# Fitting a nanobody to Penicillium thioredoxin

This site on Penicillium thioredoxin poses a problem of mixed chemistry. A strand offers backbone hydrogen bonds and the nonpolar V88 and I91, with acidic E83 and E86 close by, while the neighbouring helix sets charged R101 among small glycines and alanines. A nanobody must cover the nonpolar parts without stranding the polar ones. All structures and binding effects here are computed, and none has been measured.

Target: MTIIAIESKADFTSKILSTTDLVVLDCWATWCGPCKAIEPKLEEFSAAFSQVKFYKLNVDDPAVADVVQELNVRAMPTVMFFEKGEKVTEIVGADLHGIERGIQALVATLV

Starting nanobody: EVQLVESGGGVVQPGGSLRLSCVASRITLSGRIMAWYRQTPGNQRDWLATILADDYTMYADSVKGRFTVSRDNAKNTVYLQMNSLRPEDTALYYCRDIRDNYWGQGTLVTVSS

Backbone model:
């Protein structure tokens, strides 16, 4: 599955905040080697956990600068996990085990 | 009705420690994913820590190494041990049951000299 880019504040609000979806948000930058290194595994997770919506946020895209500030992204990569618009957990760094555990936390909220 | 009740907040000097408790009634916390948050007036809630059903823990960078989340199933309680407290840790602290989205009313922590 292809991970969908967040392209504006309005897009962030509708897809991440104003939804009942389970969401993984990959905060990345084009200059970030570790961000690129985990991307194939994140795509694999998006196919394996189809009940979870996967999005990405390019922290250098001026169209989402206000979102990046609001989220207080401090390091790349940062993977954030949302349930019904509320952050459940986050993983900083290229920690694939921690990212999988974060996805499992989201899936555990399903009835 | 289900209640989560936080306690253990108070006034403490910088460098001090506090242990917050989150006691549940009418639900069993064993096997649940629980999290701690904090909030200052006019700001969004900050996620701090999450404990999974098998006691795997995850922490925000701002508190990693200083805060520890734990669970005592016999007391139906989740704890947040806060060490090396700083003035910026002053906030209202909440626990949350992630599965069913129950929240406590919060306990106030003030860190001041």
């Amino acid at each position: 599955m292809t991970i969908i880019a967040i392209e504006s504040k309005a897009d962030f609000t509708s897809k991440i905040l104003s939804t009942t979806d389970l969401v993984v948000l990959d905060c990345w930058a084009t200059w970030c080697g570790p961000c690129k290194a985990i991307e194939p595994k994140l795509e694999e997770f998006s196919a394996a956990f189809s009940q979870v919506k996967f999005y990405k946020l390019n922290v250098d895209d001026p169209a989402v600068a206000d979102v990046v500030q609001e989220l207080n992204v401090r390091a790349m990569p940062t993977v954030m996990f949302f349930e019904k618009g509320e952050k459940v957990t986050e993983i900083v760094g290229a920690d694939l085990h921690g990212i999988e555990r974060g996805i499992q936390a989201l899936v555990a909220t399903l009835v | 009705e289900v209640q989560l009740v936080e306690s253990g907040g108070g006034v403490v000097q910088p460098g001090g420690s506090l242990r917050l408790s989150c006691v549940a009634s009418r639900i069993t916390l064993s096997g649940r994913i629980m999290a701690w948050y904090r909030q200052t007036p006019g700001n969004q809630r900050d996620w701090l820590a999450t404990i999974l059903a098998d006691d795997y823990t995850m922490y925000a960078d701002s508190v990693k190494g200083r805060f520890t989340v734990s669970r005592d199933n016999a007391k139906n309680t989740v704890y947040l041990q806060m060490n090396s407290l700083r003035p910026e840790d002053t906030a209202l602290y909440y626990c949350r049951d992630i599965r069913d989205n129950y929240w406590g009313q919060g306990t106030l922590v003030t860190v001041s000299s």

Numbering is sequential along each chain and follows no antibody scheme. Every mutation is in the binder, and each round is compared with the current lead, initially the starting nanobody.

## Round 1: M58Y

Does M58Y help, hurt, or make no difference?

Prediction: It hurts. In CDR2, M58 rests against target T89 and I91. Tyrosine is stiffer and adds a hydroxyl, which may be hard to accommodate in this version of the binder. The variant has no reliable pose, so the cause is uncertain.

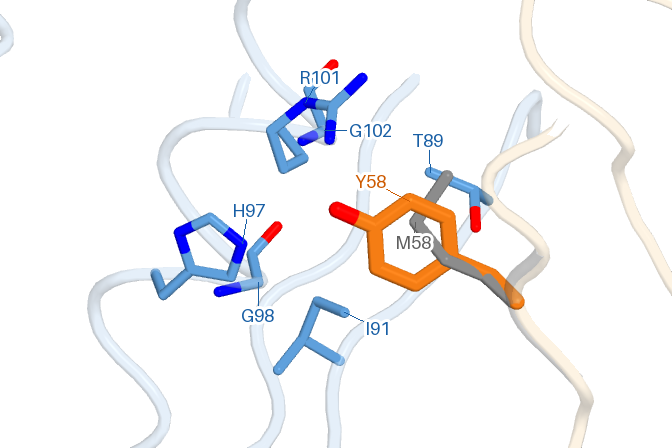
M58Y overlaid on the lead's pose near target T89, I91 and G98, with the old side chain gray, the new one orange and target residues blue. Throughout, dashed lines are the polar contacts of just the one model drawn; the text counts only contacts that most of the models share.

## Round 2: I98F

What is the verdict on I98F?

Prediction: Detrimental. I98 in CDR3 makes a hydrophobic contact with target V88. Phenylalanine is also nonpolar, but its ring may be too bulky here, and the binder's placement becomes uncertain.

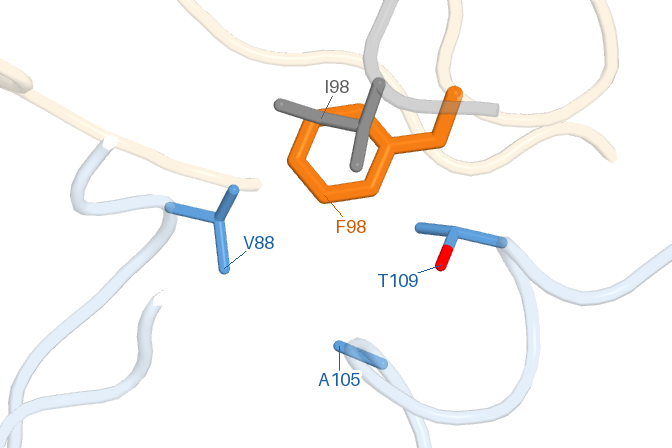
I98F near target V88, A105 and T109.

## Round 3: Y56S, R96D, I98T

Say we introduce Y56S, R96D and I98T. Gain, loss, or no real change in binding?

Prediction: Loss. In CDR2, Y56 lies against target H97 and R101, while in CDR3, R96 forms a salt bridge with target E83. The mutations remove a ring, put an acid near acids and add polarity beside target V88. No dependable pose emerges, and any of them could be responsible.

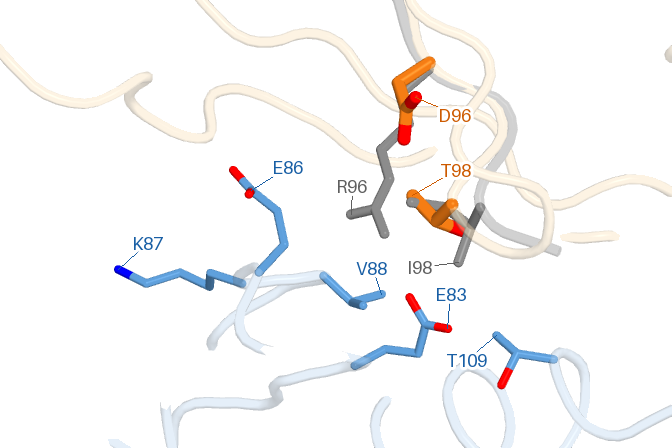
R96D and I98T overlaid on the lead's pose near target E83, E86 and V88.

## Round 4: T50E

Would T50E make the binder better?

Prediction: Probably not; it looks worse. T50 in CDR2 hydrogen-bonds to the backbone of target V88. Glutamate is longer and charged, and probably cannot reproduce that short link. The variant's position is unresolved.

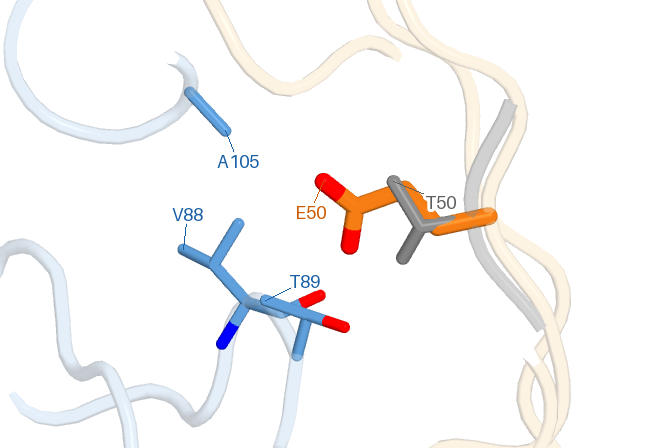
T50E overlaid on the lead's pose near target V88 and T89.

## Round 5: I33V, L52P, M58Y

Is there any binding benefit from I33V, L52P and M58Y?

Prediction: None; the set is a liability. I33 in CDR1 touches target A105, and L52 in CDR2 leans on target R101. Valine shortens the first side chain, and proline may distort the loop. Without a trustworthy pose, and with Y58 also present, blame cannot be assigned.

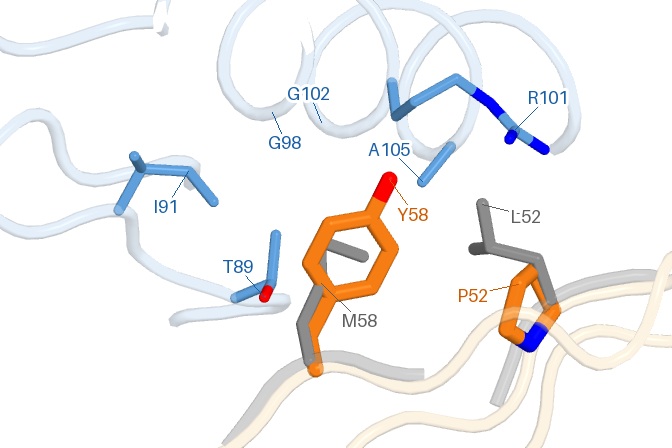
M58Y and L52P overlaid on the lead's pose near target I91, R101 and A105.

## Round 6: L52D, D54N, R99Y

How do L52D, D54N and R99Y rate: helpful, harmful, or neutral?

Prediction: Harmful. Target R101 has L52 against it and a salt bridge to D54 in CDR2. Moving the negative charge to position 52 may spoil both contacts. In CDR3, tyrosine replaces an arginine that only grazes target A108 and T109. The complex is too uncertain to separate these effects.

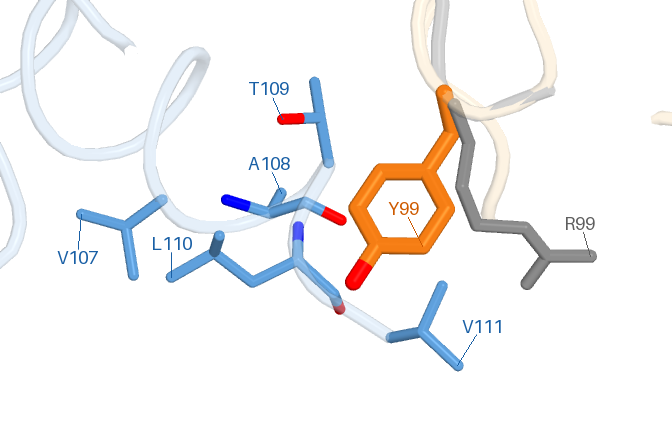
R99Y overlaid on the lead's pose near target A108 and T109.

## Round 7: I33L, Y56R, I98L

And the verdict on I33L, Y56R and I98L?

Prediction: Detrimental. The leucines reshape nonpolar side chains facing target A105 and V88, while R56 brings positive charge toward target R101. Repulsion is plausible, but the mutations are not tested separately and no clear pose results.

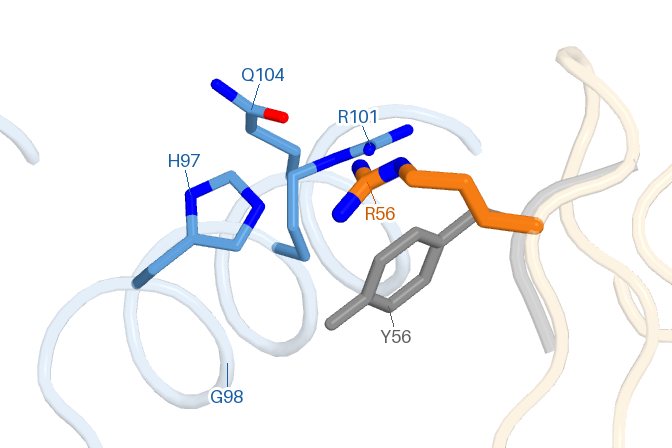
Y56R overlaid on the lead's pose near target H97 and R101.

## Round 8: R96Y

Suppose we make R96Y. Does binding gain, lose, or hold steady?

Prediction: It loses. R96 pairs with target E83 and touches E86. A neutral, rigid ring probably suits this acidic patch less well than a flexible cation does, and the binder finds no convincing placement.

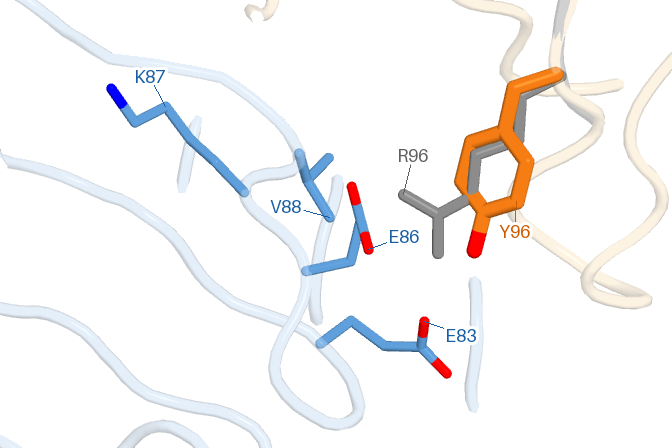
R96Y overlaid on the lead's pose near target E83 and E86.

## Round 9: Y56L, I98L, D100G

Would Y56L, I98L and D100G improve the binder?

Prediction: Probably not; it looks worse. Leucine takes away the aromatic face against target H97 and R101, and L98 alters the shape offered to target V88. D100 has no lasting target contact, though glycine could loosen CDR3. The pose is unreliable and the cause unsettled.

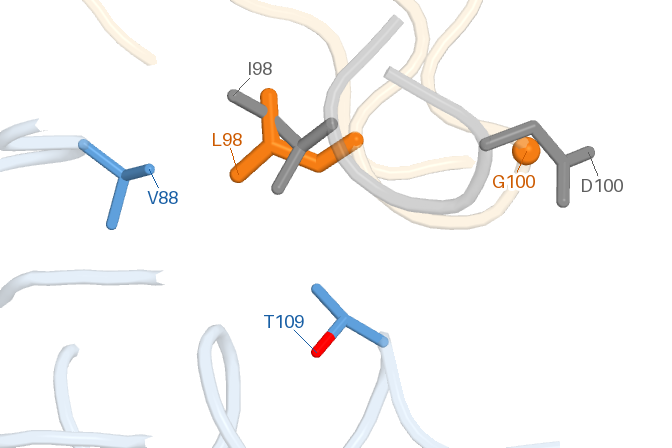
I98L and D100G near target V88 and T109.

## Round 10: Y56P

Does Y56P bring any binding benefit?

Prediction: None; it is a liability, with no well-defined pose. Proline could bend CDR2, but serine, arginine and leucine at position 56 also appear in weaker designs. The shared feature is loss of the ring against target H97 and R101, which suggests that it matters.

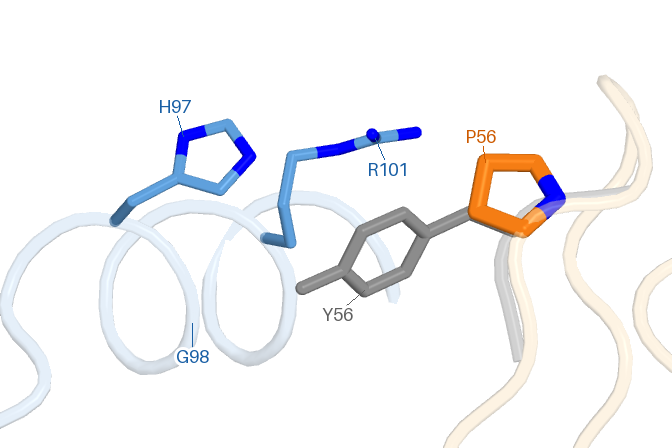
Y56P overlaid on the lead's pose near target H97, G98 and R101.

## Round 11: I33T, M58F, I98L

Rate I33T, M58F and I98L: do they help, hurt, or change nothing?

Prediction: They help greatly, and all three enter the current lead. F58 keeps methionine's contacts with target T89 and I91 and also reaches R101 and G102, spanning strand and helix. L98 still meets target V88. T33 has no stable contact, and framework D61 loses touch with target V92. The ring's wider coverage is a likely contributor, though no mutation is isolated.

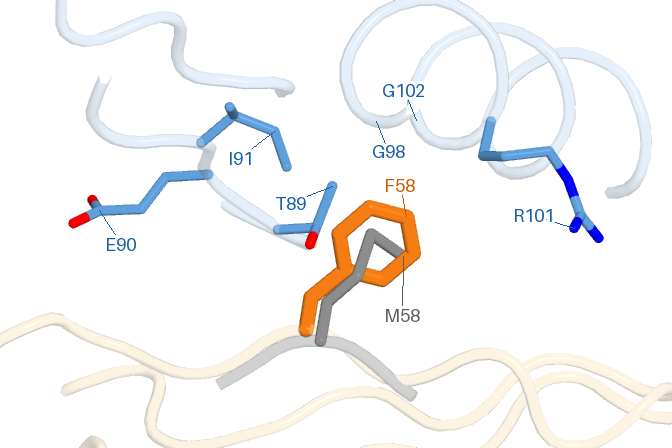
M58F among target T89, I91, R101 and G102.

## Round 12: A53P, F58Y, L98I

What verdict do A53P, F58Y and L98I earn?

Prediction: Strongly detrimental. A53 in CDR2 makes no regular target contact, so proline would mainly affect loop shape. Y58 adds a hydroxyl between the target's strand and helix, and I98 restores the original branching beside target V88. No credible pose remains to show which matters.

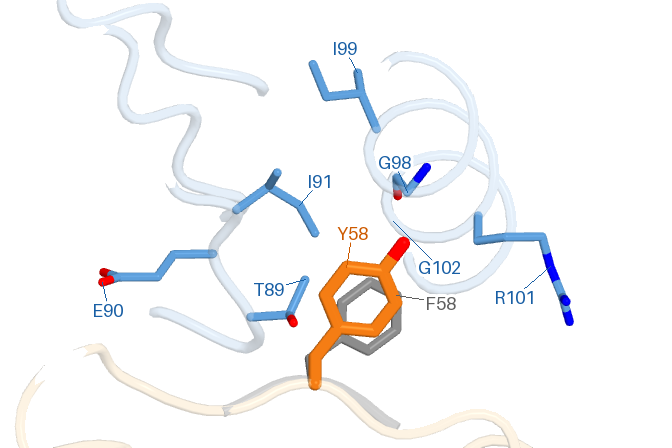
F58Y overlaid on the lead's pose near target I91, G98 and G102.

## Round 13: T33V, A53P, F58Y

Say we engineer in T33V, A53P and F58Y. Gain, loss, or no real change?

Prediction: Gain, and all three are carried forward. Y58 contacts target T89, I91 and G98 and hydrogen-bonds to the backbone of G98 and G102, where the lack of side chains likely gives its hydroxyl access. V33 reaches target T109, while P53 stays off the target. Binder Y56 also gains target G98, and binder R99 settles against T109.

Round 12 also has P53 and Y58, but with T33 and I98 in place of V33 and L98. Tyrosine's value therefore seems to depend on its partners: every weaker design carrying Y58 has I98.

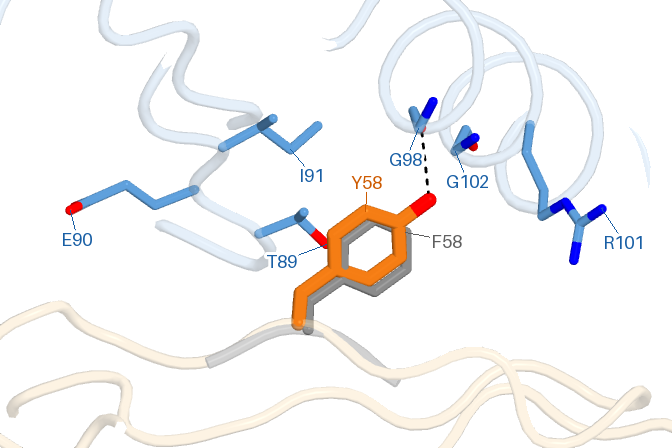
F58Y among target T89, I91, G98 and G102.

## Round 14: R96I

Would R96I make a better binder?

Prediction: Probably not; it looks far worse. Isoleucine cannot form R96's salt bridge with target E83, and the pose becomes doubtful. As with tyrosine, an uncharged side chain may be a poor neighbour for the target's acids.

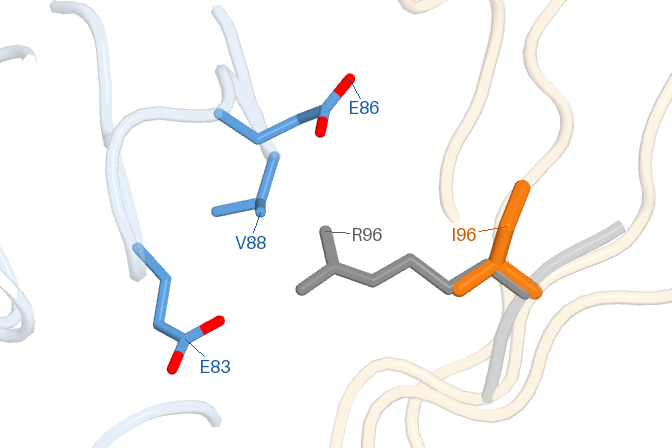
R96I overlaid on the lead's pose near target E83, E86 and V88.

## Round 15: R99H

Any binding benefit from R99H?

Prediction: Yes, a benefit, and H99 joins the current lead. Histidine touches target T109 just as arginine does, so the contacts do not explain the gain. Binder R96 even loses its salt bridge to target E83, suggesting that this particular pairing is dispensable.

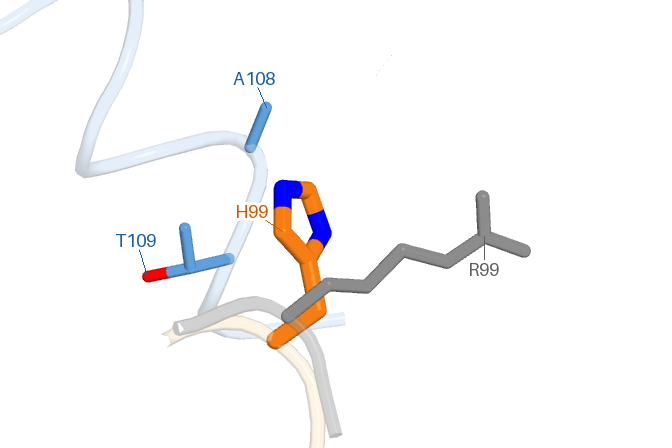
R99H beside target A108 and T109.

## Round 16: T50L, D54W, R96Y

Do T50L, D54W and R96Y help, hurt, or leave binding unchanged?

Prediction: They hurt badly. Leucine lacks T50's hydroxyl for the target V88 backbone, and tryptophan lacks D54's charge for target R101. Tyrosine removes the cation at position 96, now only in light contact with the target's acidic patch. With no secure pose, their shares of the loss are unknown.

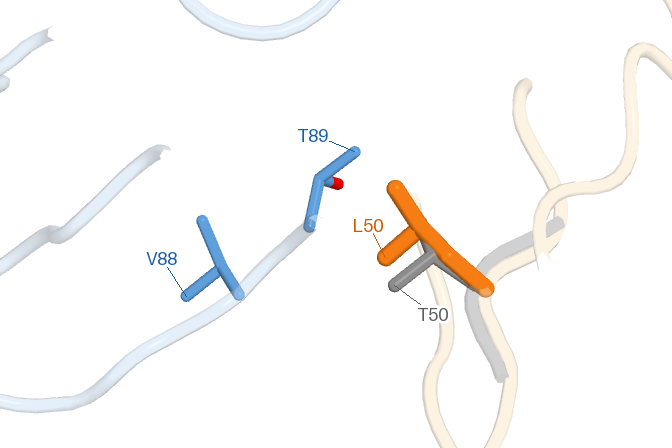
T50L overlaid on the lead's pose near target V88 and T89.

## What this target wants

The best design comes from round 15 and differs from the start by I33V, A53P, M58Y, I98L and R99H. It is predicted to bind far better, with a confidently modelled interface.

Final nanobody: EVQLVESGGGVVQPGGSLRLSCVASRITLSGRVMAWYRQTPGNQRDWLATILPDDYTYYADSVKGRFTVSRDNAKNTVYLQMNSLRPEDTALYYCRDLHDNYWGQGTLVTVSS

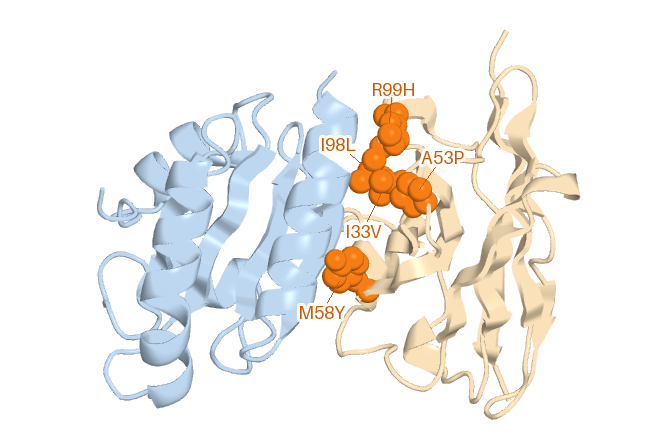
The final complex, with the target pale blue, the binder pale orange and side chains that differ from the start as orange spheres.

Along the target's strand, the predictions favor a small hydrogen-bonding side chain at binder position 50 and an aliphatic one, leucine in the best designs, at 98. The binder's framework, never mutated here, also contributes: Y37 and W47 hydrogen-bond to the backbone of target K87 and V88, while R45 and W103 engage target E86. Arginine remains preferred at binder position 96, even without a steady salt bridge.

Along the helix, they favor binder L52, acidic D54 and aromatic Y56 around target R101, with V33 and H99 against target T109. Binder position 58 suits a ring spanning strand and helix: phenylalanine, or tyrosine in the company of V33, P53 and L98.

The predictions argue against a long acid at binder position 50, phenylalanine at 98, loss of the ring at 56 or the arginine at 96, and, less directly, loss of the charge at 54. They also favor judging mutations in context, since Y58 appears in both the best design and several weaker ones.